Scientist: The target is the SUKH-4 immunity protein of a toxin-antitoxin system from Actinomyces.

Target sequence: MNVYVKCFEIPDRLRASLNPDECEVLEVDGIPFIDEYGAFSPLDGLRVDPSGHYLLFCESGIDSFVGIDLMSHHVIELLDPGRRPCFANSSLGQYVASFRAFTAGLPYTPHDIAPDDDTLGAAAQQFRSMIKDIDPRAAEGNTMWDEVSWDIANGDWQ

Starting minibinder: MPKLRPPRARELDDGTYVFRQRIEDTLVEVYVNPEDVRAYVNGREYRLGDGLRVEVKRVGDRAKLTIEVEEYELSFYVPADEVNDEYDN

This is the structural model for those sequences.
């Protein structure tokens, strides 16, 4: 399993729209990504969505993206054109911590070749608990990480 | 073997949930709401009783759908109120 980080160059015109902490994570610390699952891949560079409201850094799936809401400074997942953004995290720092918690558990479930639904469900609950410790809002229903926890329960991250 | 999945069932503005998965050169899409379930394989439409089979397992406030269409078997969780019990066939 290959977790890596990518640093992004921030165009000068966007710096006034970002917090110093966001700039540090984007340019210096780097955003973590994973290579092996066909999800959570980096964009080539930071991209503002067509509405102008979201600064995107990640392609989370087919036509879905993770980015920063430039007004609220929450991290959101932007799904398909015409859909509302889904909450991911209260801050970029908490997104990074949540992503690292997620990848630290990969593969879900590491000790079983063919786990049953109860084993996968327990793994999903453990993950949700870790997310709650990092960012309580991110562990609520209908967030990006809530959906990831159900993907774990479904065996999608084995 | 890890499964390759994008982030999951997506709620459209009308409340329909959409699941998409690319398997090699094939895009499989499933649309679910209380009125209907449909699947598309590279754009070819399938319906219940016409090339689409669905099994439903309710788990708390979610339902796990297992979809059979052509040679593909897929599963995902959606909110339980998006799923009609009659889909289970």
């Amino acid at each position: 399993m290959n977790v890596y980080v990518k640093c992004f160059e921030i165009p000068d015109r966007l710096r006034a729209s970002l917090n110093p902490d966001e700039c540090e994570v984007l340019e210096v610390d780097g955003i973590p990504f994973i290579d092996e699952y066909g999800a959570f891949s980096p964009l080539d560079g930071l991209r503002v969505d067509p509405s102008g409201h979201y600064l995107l850094f990640c392609e989370s799936g087919i036509d879905s993206f993770v980015g920063i809401d430039l007004m609220s400074h929450h991290v959101i997942e932007l799904l398909d054109p015409g859909r509302r953004p889904c909450f991911a995290n209260s801050s970029l720092g908490q997104y990074v911590a949540s992503f690292r918690a997620f990848t630290a558990g990969l593969p879900y479930t590491p000790h079983d070749i063919a786990p049953d639904d109860d084993t996968l469900g327990a793994a999903a609950q453990q993950f949700r608990s870790m997310i709650k410790d990092i960012d309580p809002r991110a562990a609520e229903g209908n967030t990006m990480w809530d959906e990831v926890s159900w993907d774990i329960a479904n065996g999608d991250w084995q | 073997m890890p499964k390759l999945r994008p982030p999951r069932a997506r709620e459209l503005d009308d409340g329909t949930y959409v699941f998409r998965q690319r398997i090699e050169d094939t895009l499989v899409e499933v649309y679910v709401n209380p009125e209907d379930v449909r699947a598309y394989v590279n754009g070819r439409e399938y319906r219940l009783g016409d090339g689409l089979r669905v099994e439903v397992k309710r788990v708390g406030d979610r339902a796990k759908l297992t979809i059979e269409v052509e040679e593909y078997e897929l599963s995902f969780y959606v909110p339980a109120d998006e799923v009609n019990d009659e889909y289970d066939n």

Colleague: Every structure and outcome here is predicted, and none comes from measurement.

Scientist: The first round is R10Y. Binder R10, on strand 1, hydrogen-bonds to the backbone of target I62 and rests against L79. Does the mutation cost us anything in binding?

Colleague: Yes, predicted binding drops, so we keep the starting sequence. The variant has no reliable pose. Losing arginine's hydrogen bond may matter in this setting.

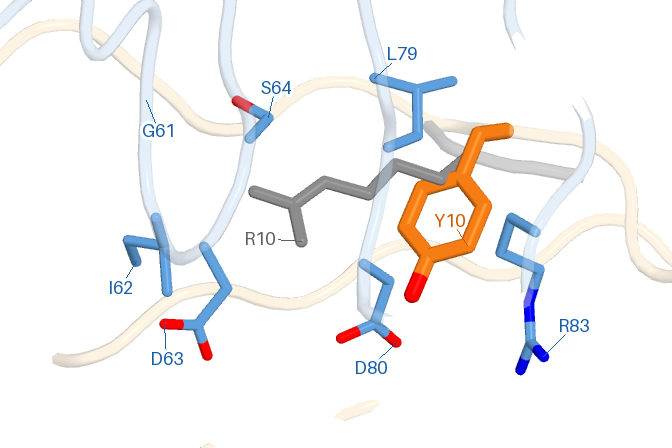
R10Y near target I62, L79 and D80, with the old side chain gray, the new one orange and target residues blue. Dashes in these pictures mark polar contacts in a single prediction; the text follows the consensus of the predictions, so the two can differ.

Scientist: Next come P7R, R10Y, R62H and F76M together. Binder R10 has the same contacts, P7 grazes the target around G61 and D151, and F76 brushes target N154. Binder R62 forms salt bridges with target D146 and E147 and leans on W150. Will these let the binder engage more strongly?

Colleague: Yes, more strongly in the prediction, and this becomes the parent sequence. The pose shifts: R7 pairs with target D156, Y10 lies against target L79, and H62 stays on target W150. M76 remains peripheral. The new salt bridge may help, but no single mutation can take the credit.

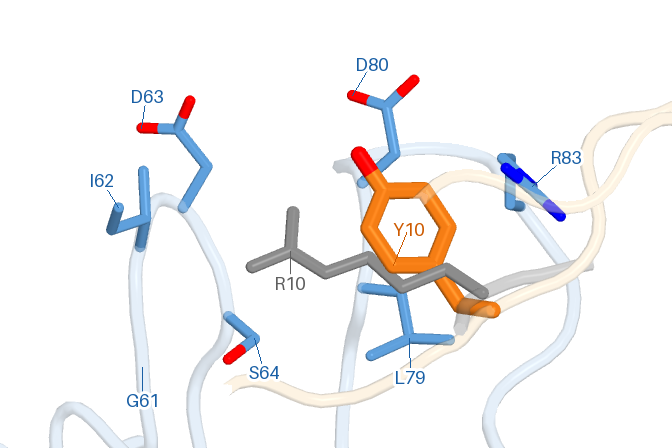
R10Y with target I62, L79, D80 and R83.

Scientist: Now H62W and Y77N. Binder H62 sits against target W150, while binder Y77, on strand 8, covers the target's helical W150, A153 and N154. Does the pair improve binding?

Colleague: No, it makes predicted binding far worse, with no dependable pose. Asparagine probably covers too little of that helix, and tryptophan may crowd it, though the effects can't be separated.

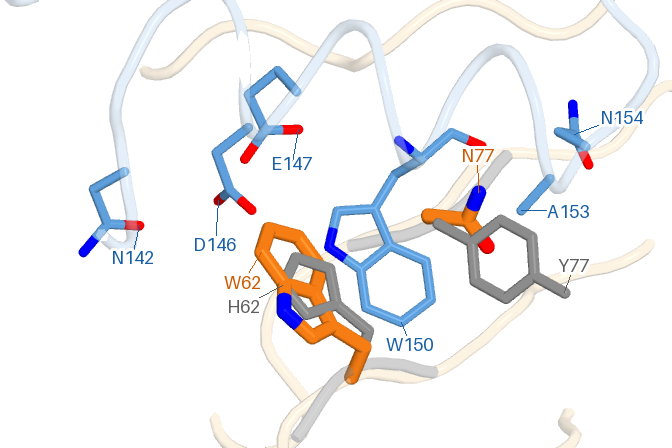
Y77N and H62W, laid onto the earlier pose, near target W150, A153 and N154.

Scientist: Take Y77M alone, replacing that same ring on target W150, A153 and N154. Good or bad for binding?

Colleague: Bad, as modelled. Methionine still reaches target W150 and N154 but misses A153, and binder R5 leaves target G38. A broad ring seems to fit this surface better than a flexible chain.

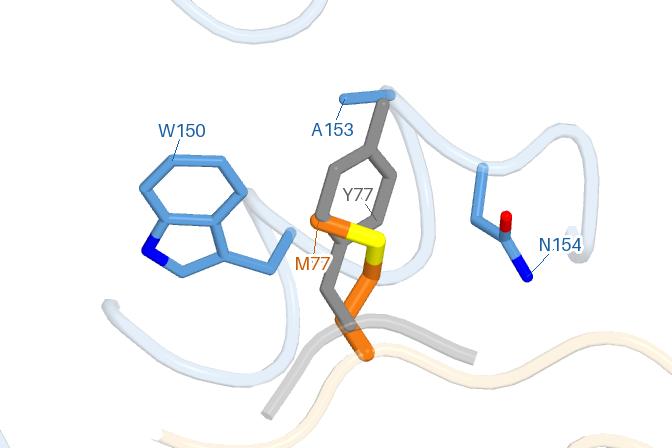
Y77M beside target W150, A153 and N154.

Scientist: Binder K64, on strand 7, makes a salt bridge with target D117. Is K64V an upgrade over the parent sequence?

Colleague: No, it's a large predicted downgrade, and no convincing pose emerges. Valine is short and uncharged, so the likely cause is the lost pairing with that aspartate.

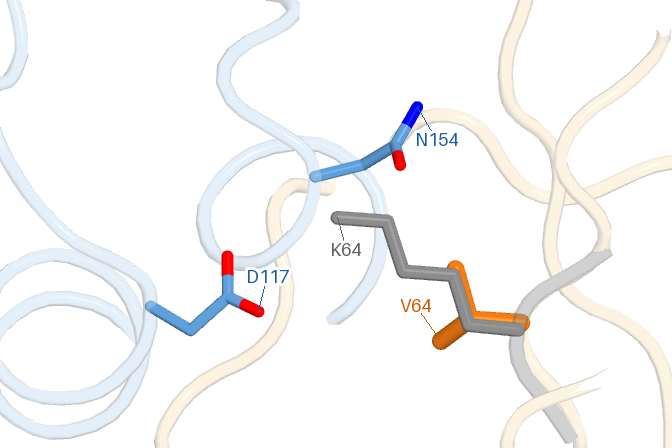
K64V, laid onto the earlier pose, with target D117 and N154.

Scientist: Binder S75, on strand 8, hydrogen-bonds to target N154 through both backbone and side chain. My claim is that S75I and the parent sequence bind about equally. True or false?

Colleague: False; the variant is expected to bind far worse, and its placement is uncertain. Isoleucine lacks the hydroxyl, and its branched bulk may also prevent the close approach that the backbone bond needs.

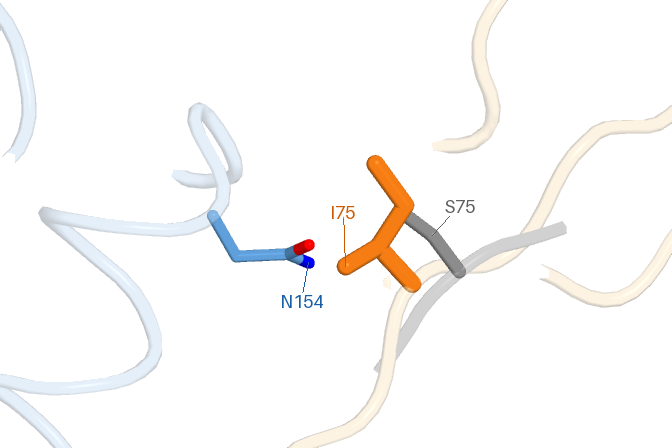
S75I next to target N154.

Scientist: Binder Y17, on strand 2, has no lasting contact with the target. Does Y17K cost us any binding?

Colleague: No, it gains predicted binding and becomes the parent sequence. K17 has no lasting contact either, but the pose moves. Binder R5 leaves target G38 for D156 and N154, hydrogen-bonding to the latter's backbone, and binder P6 leaves target W157. Extra positive charge may suit this acidic target, though no direct contact explains the gain.

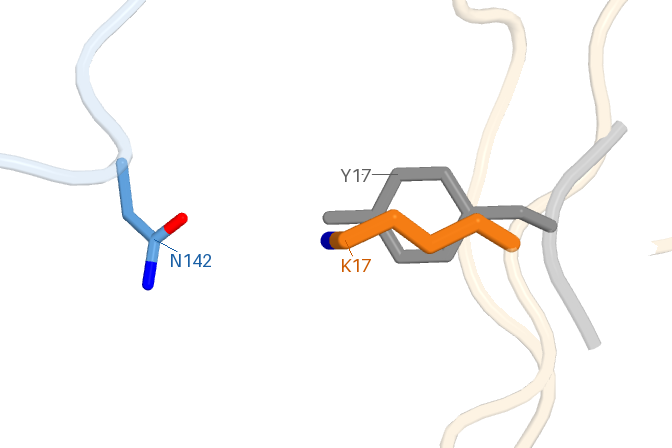
Y17K with target N142.

Scientist: This round combines R8M and K64S. Binder R8 lies against target E147 in a salt bridge, and binder K64 pairs with target D117. Will the binder engage more strongly?

Colleague: No, much less strongly by prediction, without a trustworthy pose. Both mutations remove a positive partner for a target carboxylate. That agrees with K64V, but leaves the share due to R8M unknown.

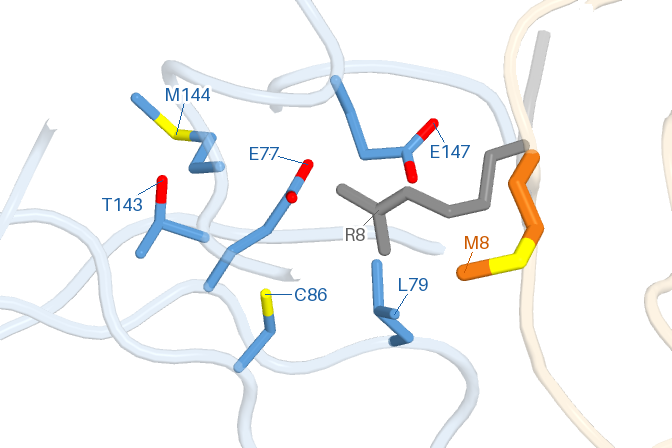
R8M, laid onto the earlier pose, near target E77, M144 and E147.

Scientist: Then R5E with R20M. Binder R5 bonds to the backbone of target N154 and runs along N154, G155 and D156. Binder R20 touches target I62 and forms salt bridges with D63 and D80. Do these mutations improve binding?

Colleague: No, computed binding is far worse. In a shifted pose, E5 only grazes target Y37, and M20 keeps target I62 without the salt bridges. Binder R8 switches from target E147 to D151. Removing positive charges and adding a negative one probably suits these acidic loops poorly.

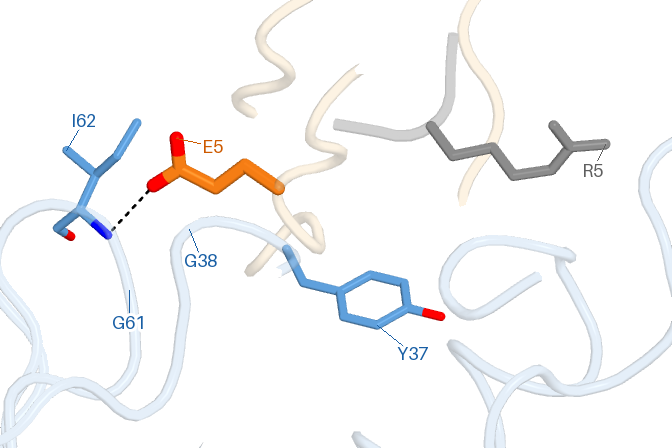
R5E, with the old binder laid onto the new pose, near target Y37, G38 and I62.

Scientist: Consider A9L, E11R, H62R and S75I. Binder A9 skims target L79 and D80, and binder E11 has no regular partner. H62 rests on and hydrogen-bonds to target W150, and S75 bonds to target N154. Good or bad for binding?

Colleague: Very bad, the prediction says, with no clear pose. S75I was already damaging alone and could account for this, so we learn little about the others.

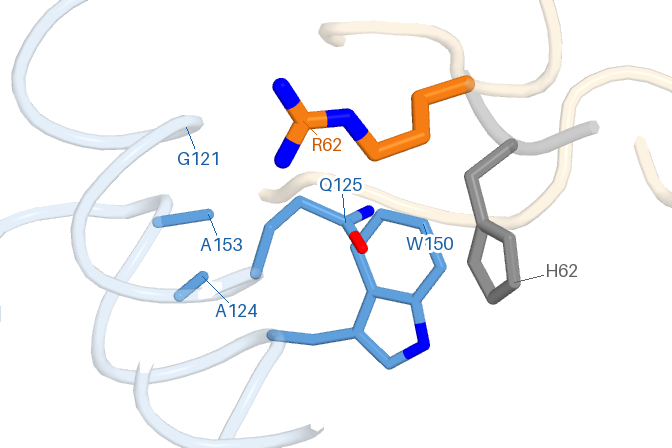
H62R near target Q125, W150 and A153.

Scientist: What about Q21G and E82R? Binder Q21, on strand 2, just brushes target I62, and binder E82 sits in a loop without steady contact. Is this an upgrade?

Colleague: Yes, a predicted upgrade, and both enter the parent sequence. G21 only grazes target I62, as R82 does target N142. The pose shifts, taking binder R5 from target N154 and D156 to Y37 and the backbone of Q158, while binder P6 gains target G61. The benefit looks indirect, perhaps from more room near the target's I62 loop or a more positive binder.

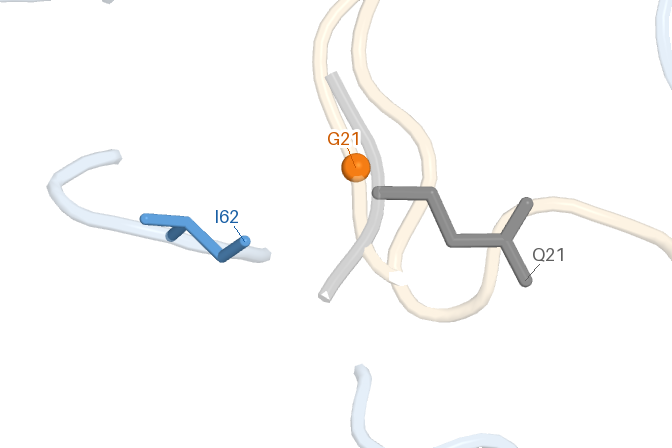
Q21G beside target I62.

Scientist: Next are D50E, in a binder loop with no stable target contact, and Y77R, replacing the ring on target W150, A153 and N154. True or false: this binds about as well as the parent sequence?

Colleague: False; modelled binding is far worse. E50 still has no partner. R77 pairs with target D117, bonds to the backbone of A153 and touches A153 and N154, but loses W150. The pose shifts, and binder R5 and P6 lose their recent gains. New polar contacts apparently don't replace aromatic packing, although Y77R isn't isolated here.

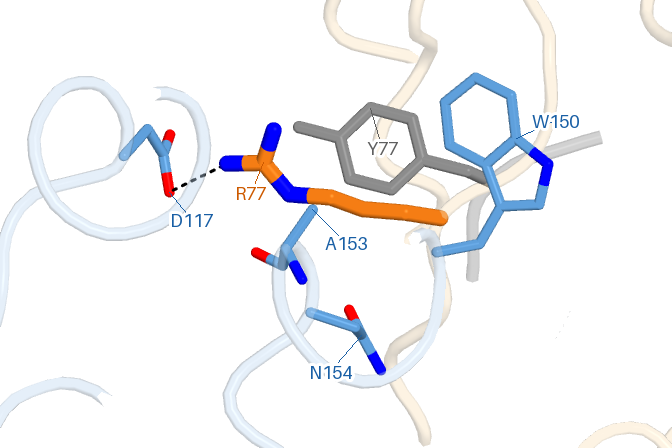
Y77R with target D117, W150, A153 and N154.

Scientist: Binder G21 has only a glancing contact with target I62. Does G21H cost us anything?

Colleague: Yes, some predicted binding is lost. Histidine hardly touches that isoleucine either, while binder R5 loses target Y37 and Q158, and binder P6 loses target G61. Those contacts arrived in the round that introduced glycine, suggesting that a bulky side chain here hinders the seating of strand 1.

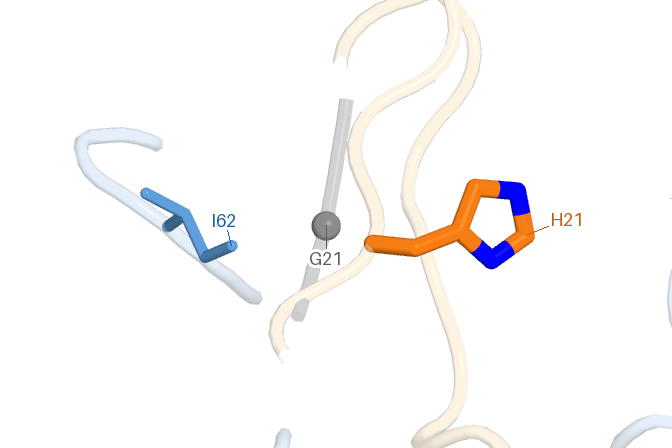
G21H beside target I62.

Scientist: Now A9L, E35D, A39V and Y77R. Binder A9 rests on target E147, binder E35 and A39 have no persistent target contacts, and Y77 covers target W150, A153 and N154. Will this set engage more strongly?

Colleague: No, far less strongly in the prediction, and no pose is reliable. Losing Y77 is a plausible cause, given the other replacements there, but the remaining mutations may contribute.

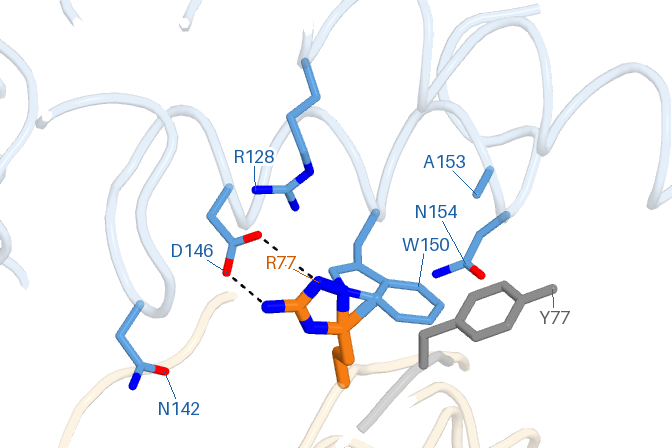
Y77R near target D146, W150, A153 and N154.

Scientist: Take R5E with E11D. Binder R5 lies on target Y37 and bonds to the backbone of Q158, while binder E11 scarcely reaches target N142. Does the pair improve binding?

Colleague: No, expected binding is worse. E5 holds no steady contact, and D11 stays marginal. Binder P6 loses target G61 and I62, and binder R7 no longer packs against target D156. I suspect the charge reversal more than the conservative E11D, though neither appears alone.

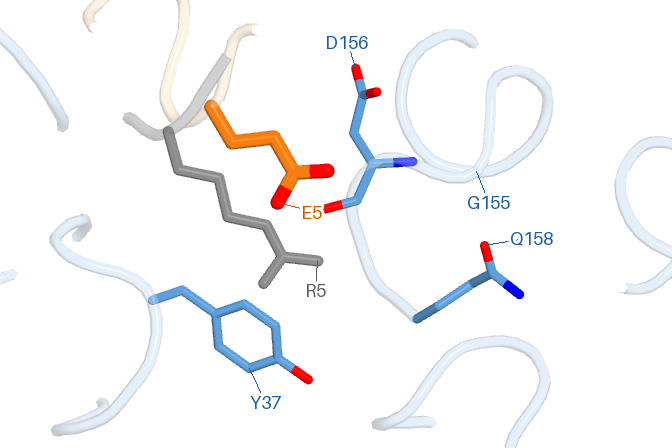
R5E with target Y37, G155, D156 and Q158.

Scientist: Binder Y10 lies across target L79 and D80. Good or bad for binding: Y10R?

Colleague: Bad, by prediction. R10 forms a salt bridge with target D80 but gives up L79. Binder R8 gains target E147, binder R5 trades target Y37 and Q158 for D156, and binder P6 loses target G61. Since tyrosine hurt in the starting design, its value probably depends on the surrounding mutations and the pose.

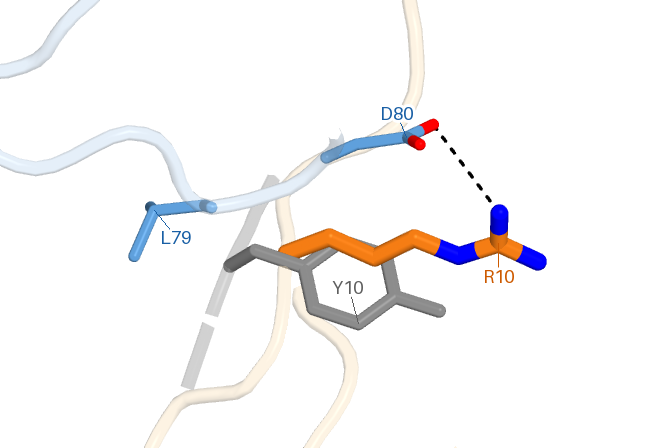
Y10R, with the old binder laid onto the new pose, beside target L79 and D80.

Scientist: Which design comes out best overall?

Colleague: The one carrying P7R, R10Y, Y17K, Q21G, R62H, F76M and E82R. Its predicted binding is far better than the starting design's, and its interface is modelled with confidence.

Final sequence: MPKLRPRRAYELDDGTKVFRGRIEDTLVEVYVNPEDVRAYVNGREYRLGDGLRVEVKRVGDHAKLTIEVEEYELSMYVPADRVNDEYDN

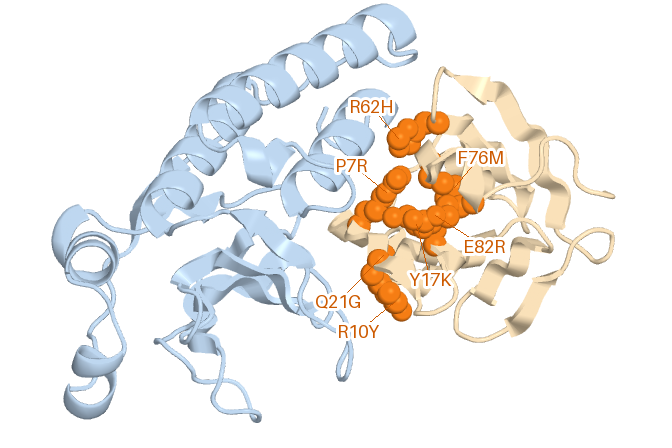
The final complex, with the target pale blue, the binder pale orange and side chains that differ from the start as orange spheres.

Scientist: So what does this target want from a binder?

Colleague: The predictions favor positive side chains facing its acidic residues. In the final design, binder K64 pairs with target D117, R7 with target D151 and D156, R8 with target E77, K17 with target E147, and R20 with target D80. Of these salt bridges, K64's has the clearest support from a single mutation.

Along the target helix bearing W150, A153 and N154, they favor the binder's aromatic Y77 and small, hydrogen-bonding S75, with H62 alongside. On strand 1, binder R5 reaches target Y37 and Q158, P6 fits against target G61 and I62, and Y10 covers target L79 and D80. In this pose, tyrosine is preferred to arginine at binder position 10, and glycine to histidine at 21.

They argue against removing K64's charge, putting bulk at S75, replacing Y77's ring or, less certainly, making binder position 5 acidic. They also caution against gaining a salt bridge at the expense of packing against target W150 or L79.